The target is a phosphoribosyltransferase domain-containing protein from the Parcubacteria group.

Target sequence: MLEDFLTLLFPEHCIGCNKTGSALCAICERSITVKAHALGTTVATLFDYQNPLVKRALWALKYHRKRSLGKYFGIALYREFFKSVAQGNTRPKEAIVLVPVPSGKRALRLRGYNHSGVIAAAIVQAAKADGLVLELEANMLFKKRENEQQVEARTKTKRSENVAHVFGVRTGERIAGKTVVLVDDVITTGATIAEAKRALSEWKPRRILTVAVAH

Starting minibinder sequence: DRLLRRMRFYLREMRRLDDYLRRAIFNPDIGPDELERIYRDHDRQWDRYVREIRRILREFERERR

Computed backbone of the complex, before any changes:
Amino acid sequence: MLEDFLTLLFPEHCIGCNKTGSALCAICERSITVKAHALGTTVATLFDYQNPLVKRALWALKYHRKRSLGKYFGIALYREFFKSVAQGNTRPKEAIVLVPVPSGKRALRLRGYNHSGVIAAAIVQAAKADGLVLELEANMLFKKRENEQQVEARTKTKRSENVAHVFGVRTGERIAGKTVVLVDDVITTGATIAEAKRALSEWKPRRILTVAVAH
Amino acid sequence: DRLLRRMRFYLREMRRLDDYLRRAIFNPDIGPDELERIYRDHDRQWDRYVREIRRILREFERERR
Repeated sequence: MLEDFLTLLFPEHCIGCNKTGSALCAICERSITVKAHALGTTVATLFDYQNPLVKRALWALKYHRKRSLGKYFGIALYREFFKSVAQGNTRPKEAIVLVPVPSGKRALRLRGYNHSGVIAAAIVQAAKADGLVLELEANMLFKKRENEQQVEARTKTKRSENVAHVFGVRTGERIAGKTVVLVDDVITTGATIAEAKRALSEWKPRRILTVAVAH
Repeated sequence: DRLLRRMRFYLREMRRLDDYLRRAIFNPDIGPDELERIYRDHDRQWDRYVREIRRILREFERERR
């Protein structure tokens, strides 16, 4: 209700050319070159983070809550990494479960906004349109409170790792024996993904893969 | 009346925020780190103004009871 009213008063403008009508118009969208990368055998990224439009779009999605950009990114990730599965060429026997990596400020996550969740939901919707059923566990992975993270960090050796156990898992039994695909916006060092994999591995998935919008 | 003036104030402030961010996006003198800070500050203030407008709307609803 209020959000719809505000959308009428503050219409979207393209982050590439400033034209009214969308957060990213078709012309500017087509100017973004896909630069798919494999980071080892389990991580794939779609765009170069140094591309200024990619940065702007990710910041608008993350900080300006432009959900249409999450839909764009989800459709793009689906086309690049999932569409061949829908066509039956490489379909695994086990179920595929998307798990978004929580990001952004704790206050936003507590109010239910997770931009990686928006991306993951868009992948599921694009797959459904092609007859591929993907499971979504939008809230399975969550960031723990800072005091809980600090307590766990103090029990770690200083040399063994520099990332606290920042993630908890809800309903983790739902991923046992399944292929898990972590969905994130940007991969930098991979430390966040490594911690997410650690947390999810306790629940015995068959494998854990990762897709992200940019690297 | 008084609630409507408060709502107009916040809507004007939101328009100023929206205009400022759009100018910053297309300003070549603003580097990537500064632009990210501007996005973050915008999100914080926008969220505050939306909360204030919701508060005003709840006050309208209470006056009808």

All structures and binding effects described here are computational estimates, and none has been tested by experiment.

## Variant 1

What does D18Y+R22Y, in the binder's first helix, do to the starting design?

Prediction: The pair is expected to enhance affinity. D18 only grazes target F10, whereas Y18 lies against F10 and P11 and hydrogen-bonds to H13 and the P11 backbone. Y22 keeps the arginine's contact with target H13 and adds a bond to its backbone. Tyrosine offers both a ring and a hydroxyl, which plausibly suits this partly nonpolar loop. This variant becomes the parent, the best design so far and the base for further replacements.

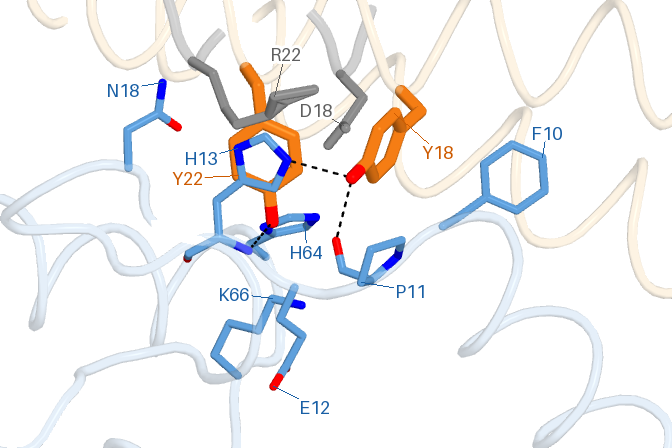
D18Y+R22Y near target F10, P11 and H13, with old side chains in gray, new ones in orange and target residues in blue. Throughout, dashed lines are the polar contacts of just the one model drawn; only those that persist from model to model count as bonds in the text.

## Variant 2

How does P32D+E36D, in the second helix, compare with the parent?

Prediction: Affinity rises in the model. D32 rests against target W59 as the proline did, and the shorter D36 hydrogen-bonds to target Y63 where E36 simply lay against it. Farther along, binder D43 gains bonds to the backbone of target H64 and R65, though binder D47 loses its salt bridge to R65. The benefit may come from this wider adjustment and cannot be assigned to either replacement. Both are carried forward.

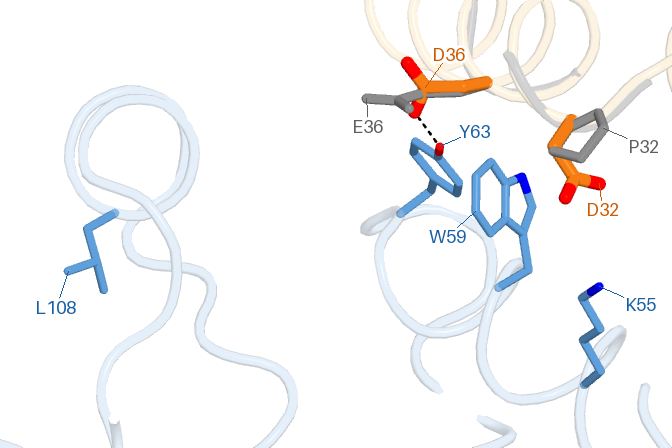
P32D+E36D with target K55, W59 and Y63.

## Variant 3

What follows from R15F+V50S, one replacement in each helix?

Prediction: This combination is expected to reduce affinity. Binder R15 touches target F10 and hydrogen-bonds to the L9 backbone. Phenylalanine preserves the first contact but has no donor for the second, a possible cause of the decline. Position 50 stays at the fringe of target L2 and L6, while binder L57 loses touch with L2. The parent is unchanged.

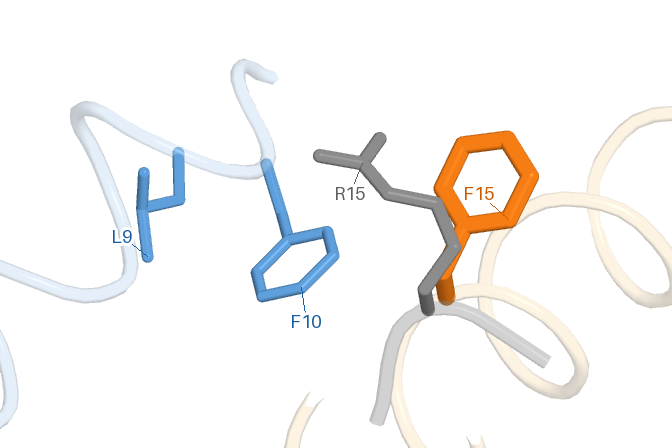
R15F beside target L9 and F10.

## Variant 4

What happens with two tyrosines in the second helix, H42Y+L57Y?

Prediction: Modeled affinity falls. Y42 sits against target R65 much as the histidine does, but Y57 finds no lasting partner where leucine touched target L2. Losing that nonpolar pairing may matter, although the two replacements are not tested separately. Neither is kept.

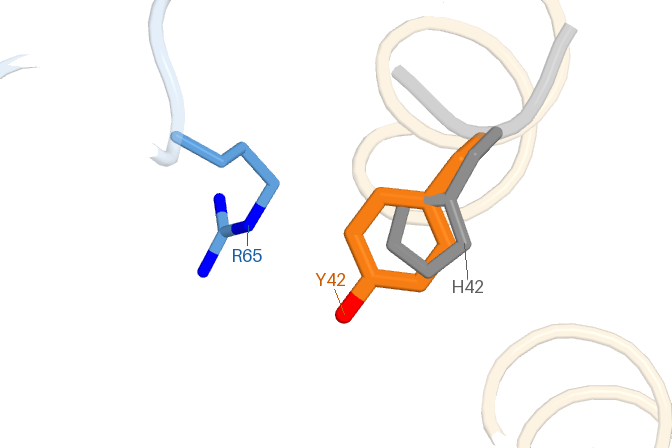
H42Y next to target R65.

## Variant 5

How does the binder respond to Y18R+D43S?

Prediction: Expected affinity drops sharply. R18 still reaches target F10 but gives up the tyrosine's contacts and hydrogen bonds with P11 and H13. S43 bonds to the backbone of target Y63, in place of the aspartate's backbone bonds to H64 and R65. Two parts of the interface change together, so either could be responsible. The parent stays.

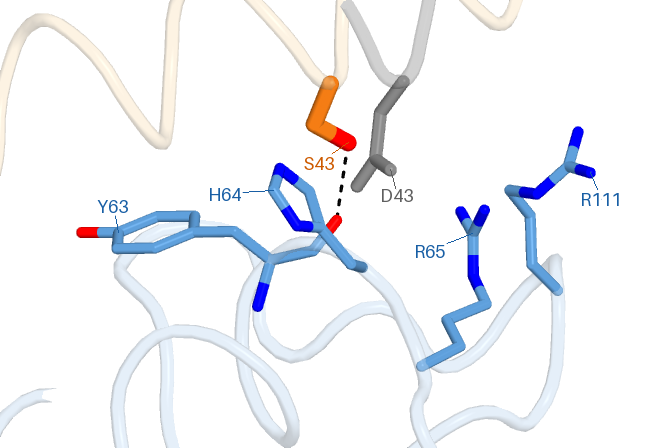
D43S with target Y63, H64, R65 and R111.

## Variant 6

What if Y22R+D36E restores two starting residues?

Prediction: Affinity is expected to stay about the same. Y22 hydrogen-bonds to target K66 and the H13 backbone, while R22 bonds to H13 and N18. The longer E36 keeps the bond to target Y63 and also leans on both W59 and Y63, but binder D43 loses its two backbone bonds. These gains and losses may roughly cancel. The parent retains Y22 and D36.

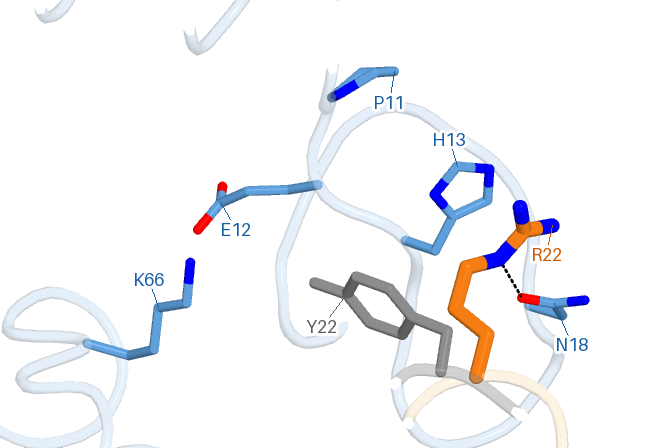
Y22R near target H13, N18 and K66.

## Variant 7

What is the effect of L11A+D43E?

Prediction: A large fall in affinity is expected. Binder L11 only brushes target L6, L9 and F10, and alanine brushes F10 alone. E43 keeps most of the aspartate's contacts but loses the bond to the target R65 backbone. Elsewhere, binder F26 parts from target C17 and binder Y39 from A60, while new salt bridges form. These mixed changes do not readily explain so large an effect. The variant is set aside.

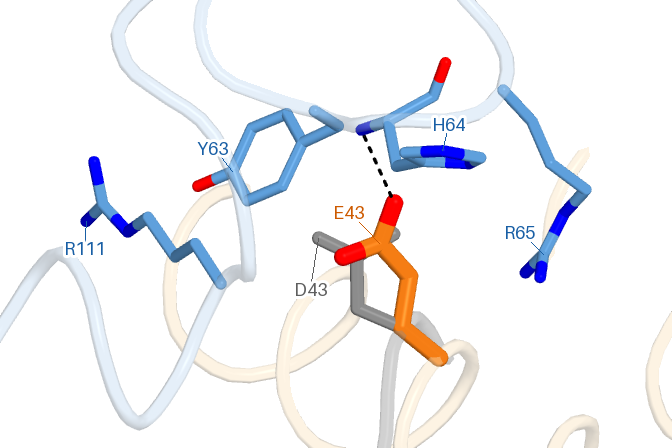
D43E alongside target Y63, H64 and R65.

## Variant 8

How does M14Y+Y39D fare, with one change on each helix?

Prediction: Computed affinity falls steeply, and the model cannot place the binder reliably. In the parent, M14 nestles against target L6 and F10, and Y39 covers target W59, A60 and Y63. A rigid ring may fit poorly where flexible methionine sat, and a small charged aspartate is probably a poor substitute on an aromatic surface. Without a dependable structure, both explanations are tentative. Neither replacement is retained.

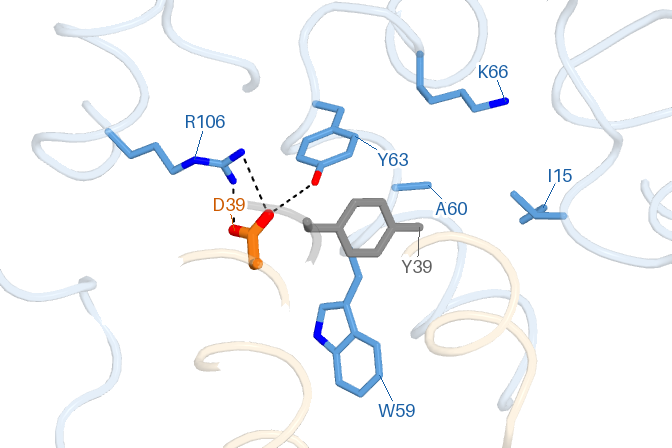
Y39D with target W59, A60 and Y63.

## Variant 9

What does I25T+D36E do to the parent?

Prediction: Together they are expected to enhance affinity. Binder I25 touches target I15, whereas T25 rests against R56, with a hydrogen bond involving the backbone. E36 again spans target W59 and Y63, and binder L21, D32 and Y39 gain contacts with the target's H64 and K55. Since D36E brought no net gain alongside Y22R, threonine may be the helpful change, but the differing partners leave that uncertain. This is the new parent.

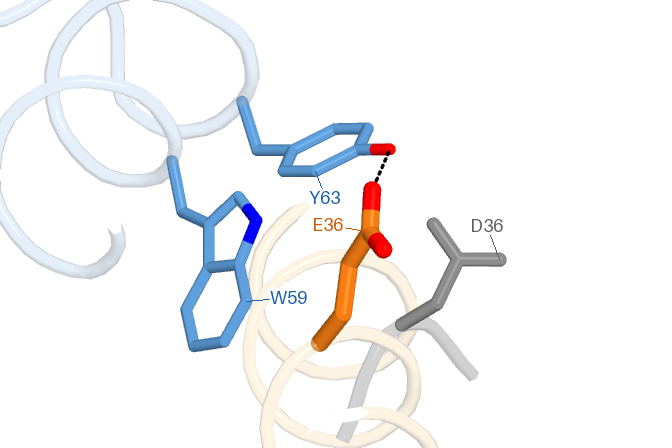
D36E beside target W59 and Y63.

## Variant 10

What comes of H42L+D43W, at adjacent positions in the second helix?

Prediction: The pair is expected to reduce affinity greatly. Binder H42 touches target H64, but leucine makes no persistent contact. D43, which in this parent forms salt bridges with target R65 and R111, gives way to a tryptophan lying against H64 and R65. Contacts also shift as far away as binder Y18 and T25, suggesting that the bulky ring may disturb how the binder sits. The parent stands.

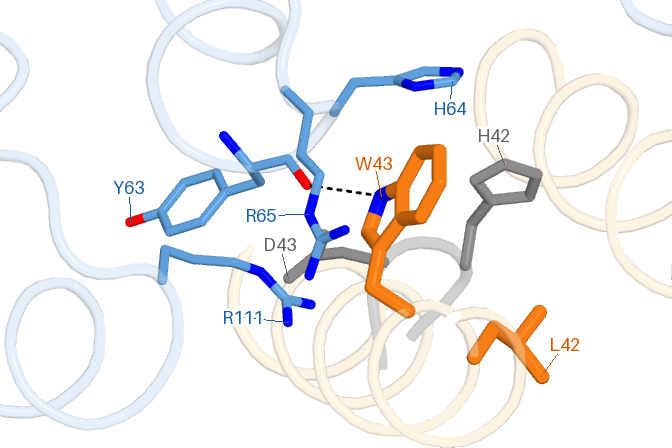
H42L+D43W with target Y63, H64, R65 and R111.

## Variant 11

How does R40K+D47T affect the design?

Prediction: Modeled affinity is essentially unchanged. K40 lies against target Y63 just as the arginine does. T47 loses the aspartate's salt bridges with target R65 and R111, and the bridge from binder D43 to R111 also disappears. These charge pairs seem to contribute little overall, perhaps because water competes well for charged groups at a surface. The parent keeps R40 and D47.

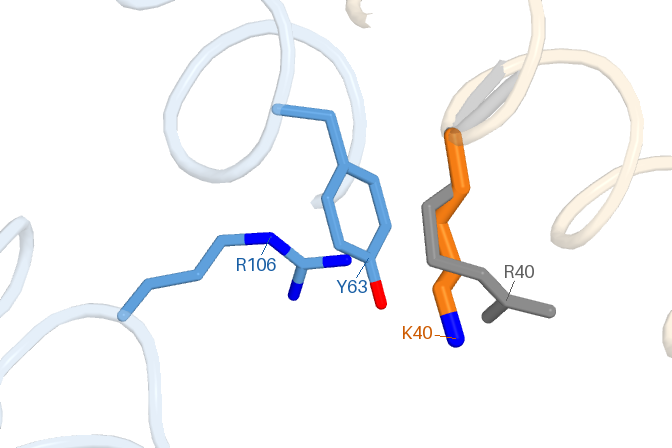
R40K next to target Y63.

## Variant 12

What results from F26D+D32P, on either side of the turn between the helices?

Prediction: Expected affinity falls substantially. Binder F26 spreads across target I15, G16, C17 and N18, whereas aspartate reaches only N18, despite forming a hydrogen bond there. P32 loses the salt bridge with target K55 and has no regular partner. The loss of the ring's broad coverage is a plausible cause, though the missing charge may contribute. The variant is dropped.

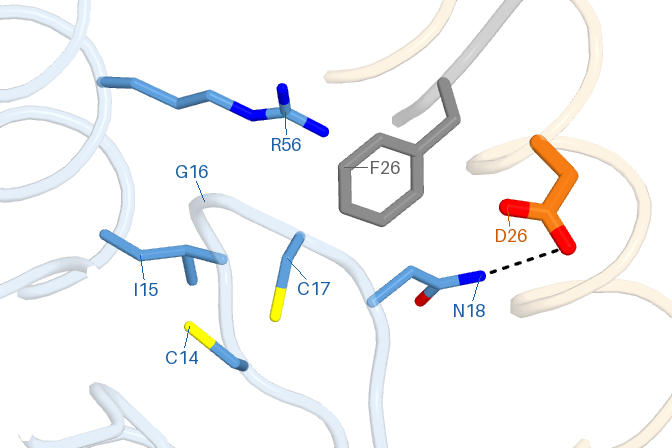
F26D by target I15, G16, C17, N18 and R56.

## Variant 13

How does D43G+I53L, within the second helix, compare?

Prediction: Affinity is predicted to rise. G43 gives up the salt bridges to target R65 and R111 and only skims Y63 and H64. L53 touches target L2, as isoleucine did. The contacts offer no clear explanation. Removing a side chain might let the helix settle closer, or leucine, which favors helices more than isoleucine does, might help. Both replacements enter the parent.

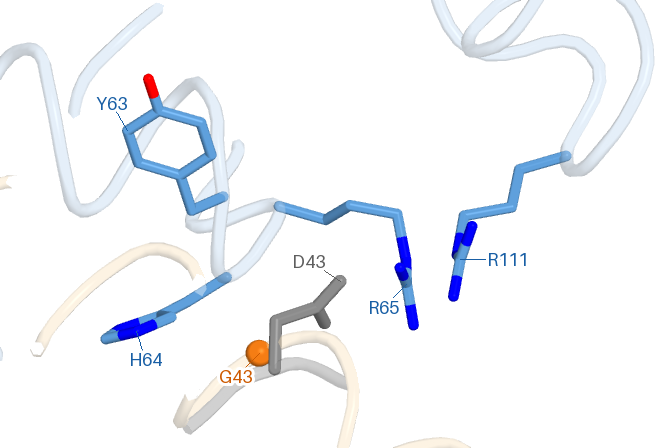
D43G with target Y63, H64, R65 and R111.

## Variant 14

What happens when Y18D+D32P brings back two starting residues?

Prediction: Little change in affinity is expected. D18 loses the hydrogen bonds to target P11 and H13 and scarcely reaches F10. P32 still touches target K55, without the salt bridge. New contacts from binder L11 to target L9 and F10 may compensate. Neither Y18 nor D32 appears essential in this parent, which also points toward F26D as the main problem in variant 12. The parent remains as it is.

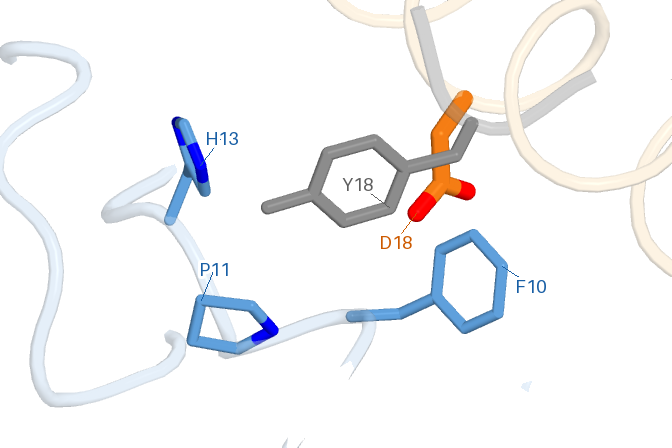
Y18D near target F10, P11 and H13.

## Variant 15

What do two aromatic replacements, T25F+R54W, bring?

Prediction: They are expected to reduce affinity considerably. F25 keeps the threonine's interactions with target R56 and adds I15, but neighboring binder F26 loses target G16. W54 trades a salt bridge with target E3 for contact with L2. Crowding near F26 or the lost charge pair could outweigh the added nonpolar contact. Neither is adopted.

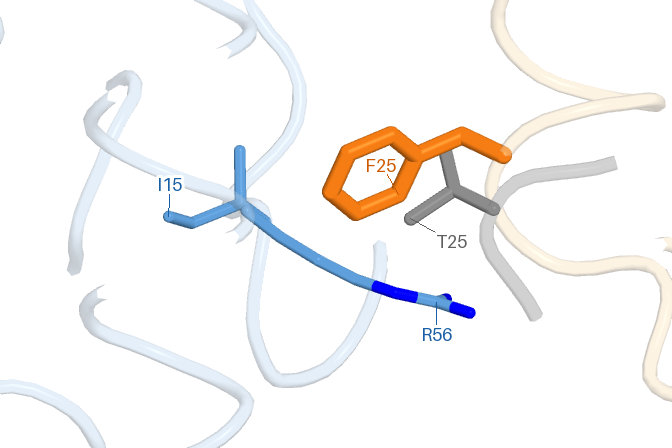
T25F beside target I15 and R56.

## Variant 16

What is the outcome of two neighboring lysines, H42K+G43K?

Prediction: Computed affinity falls. K42 loses the histidine's hydrogen bond to target H64 and hardly reaches that residue. K43 lies against target Y63 and H64 but brings its positive charge close to R65, and binder D47 loses its salt bridge there. Repulsion and the missing hydrogen bond are both plausible causes. The parent is retained.

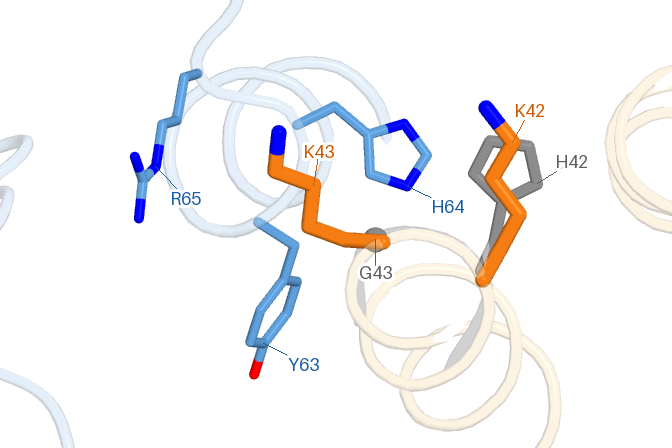
H42K+G43K with target Y63, H64 and R65.

## What the target favors

The best design is variant 13, which carries D18Y+R22Y+I25T+P32D+D43G+I53L. Its modeled interface is confident, and its predicted affinity is far above that of the starting design.

Final sequence: DRLLRRMRFYLREMRRLYDYLYRATFNPDIGDDELERIYRDHGRQWDRYVRELRRILREFERERR

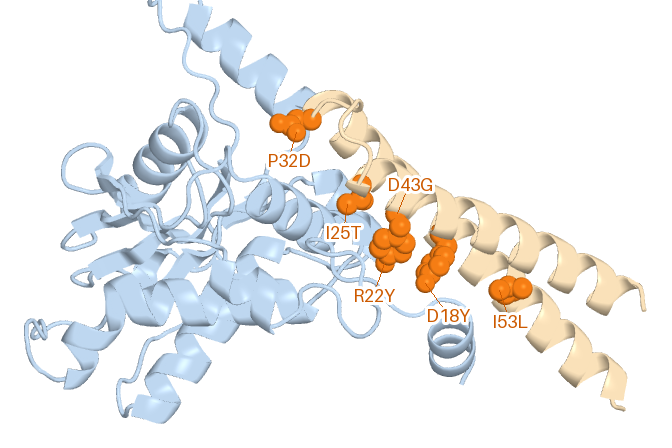
The final complex, with the target in pale blue, the binder in pale orange and side chains that differ from the start as orange spheres.

Because replacements come in pairs, preferences at single positions are inferences. Along the target loop from F10 to N18, the predictions favor broad nonpolar coverage from binder M14 and F26, with a hydrogen-bond donor such as arginine at 15. Tyrosines at 18 and 22 help as a pair, although each can revert in some combinations. Beside target R56, a small threonine at 25 is favored over a large ring.

Around target W59 to H64, the models favor aromatic Y39, an acidic residue at 36 that bonds to Y63, and histidine at 42. Glycine fares best at 43, at least together with L53. Near target L2 and E3, they favor leucines at 53 and 57 and arginine at 54. Positions 32, 40 and 47 appear more tolerant.

The predictions argue against aspartate in place of the rings at 26 and 39, against bulk or positive charge at 43, and against assuming that a larger side chain or another salt bridge will improve binding.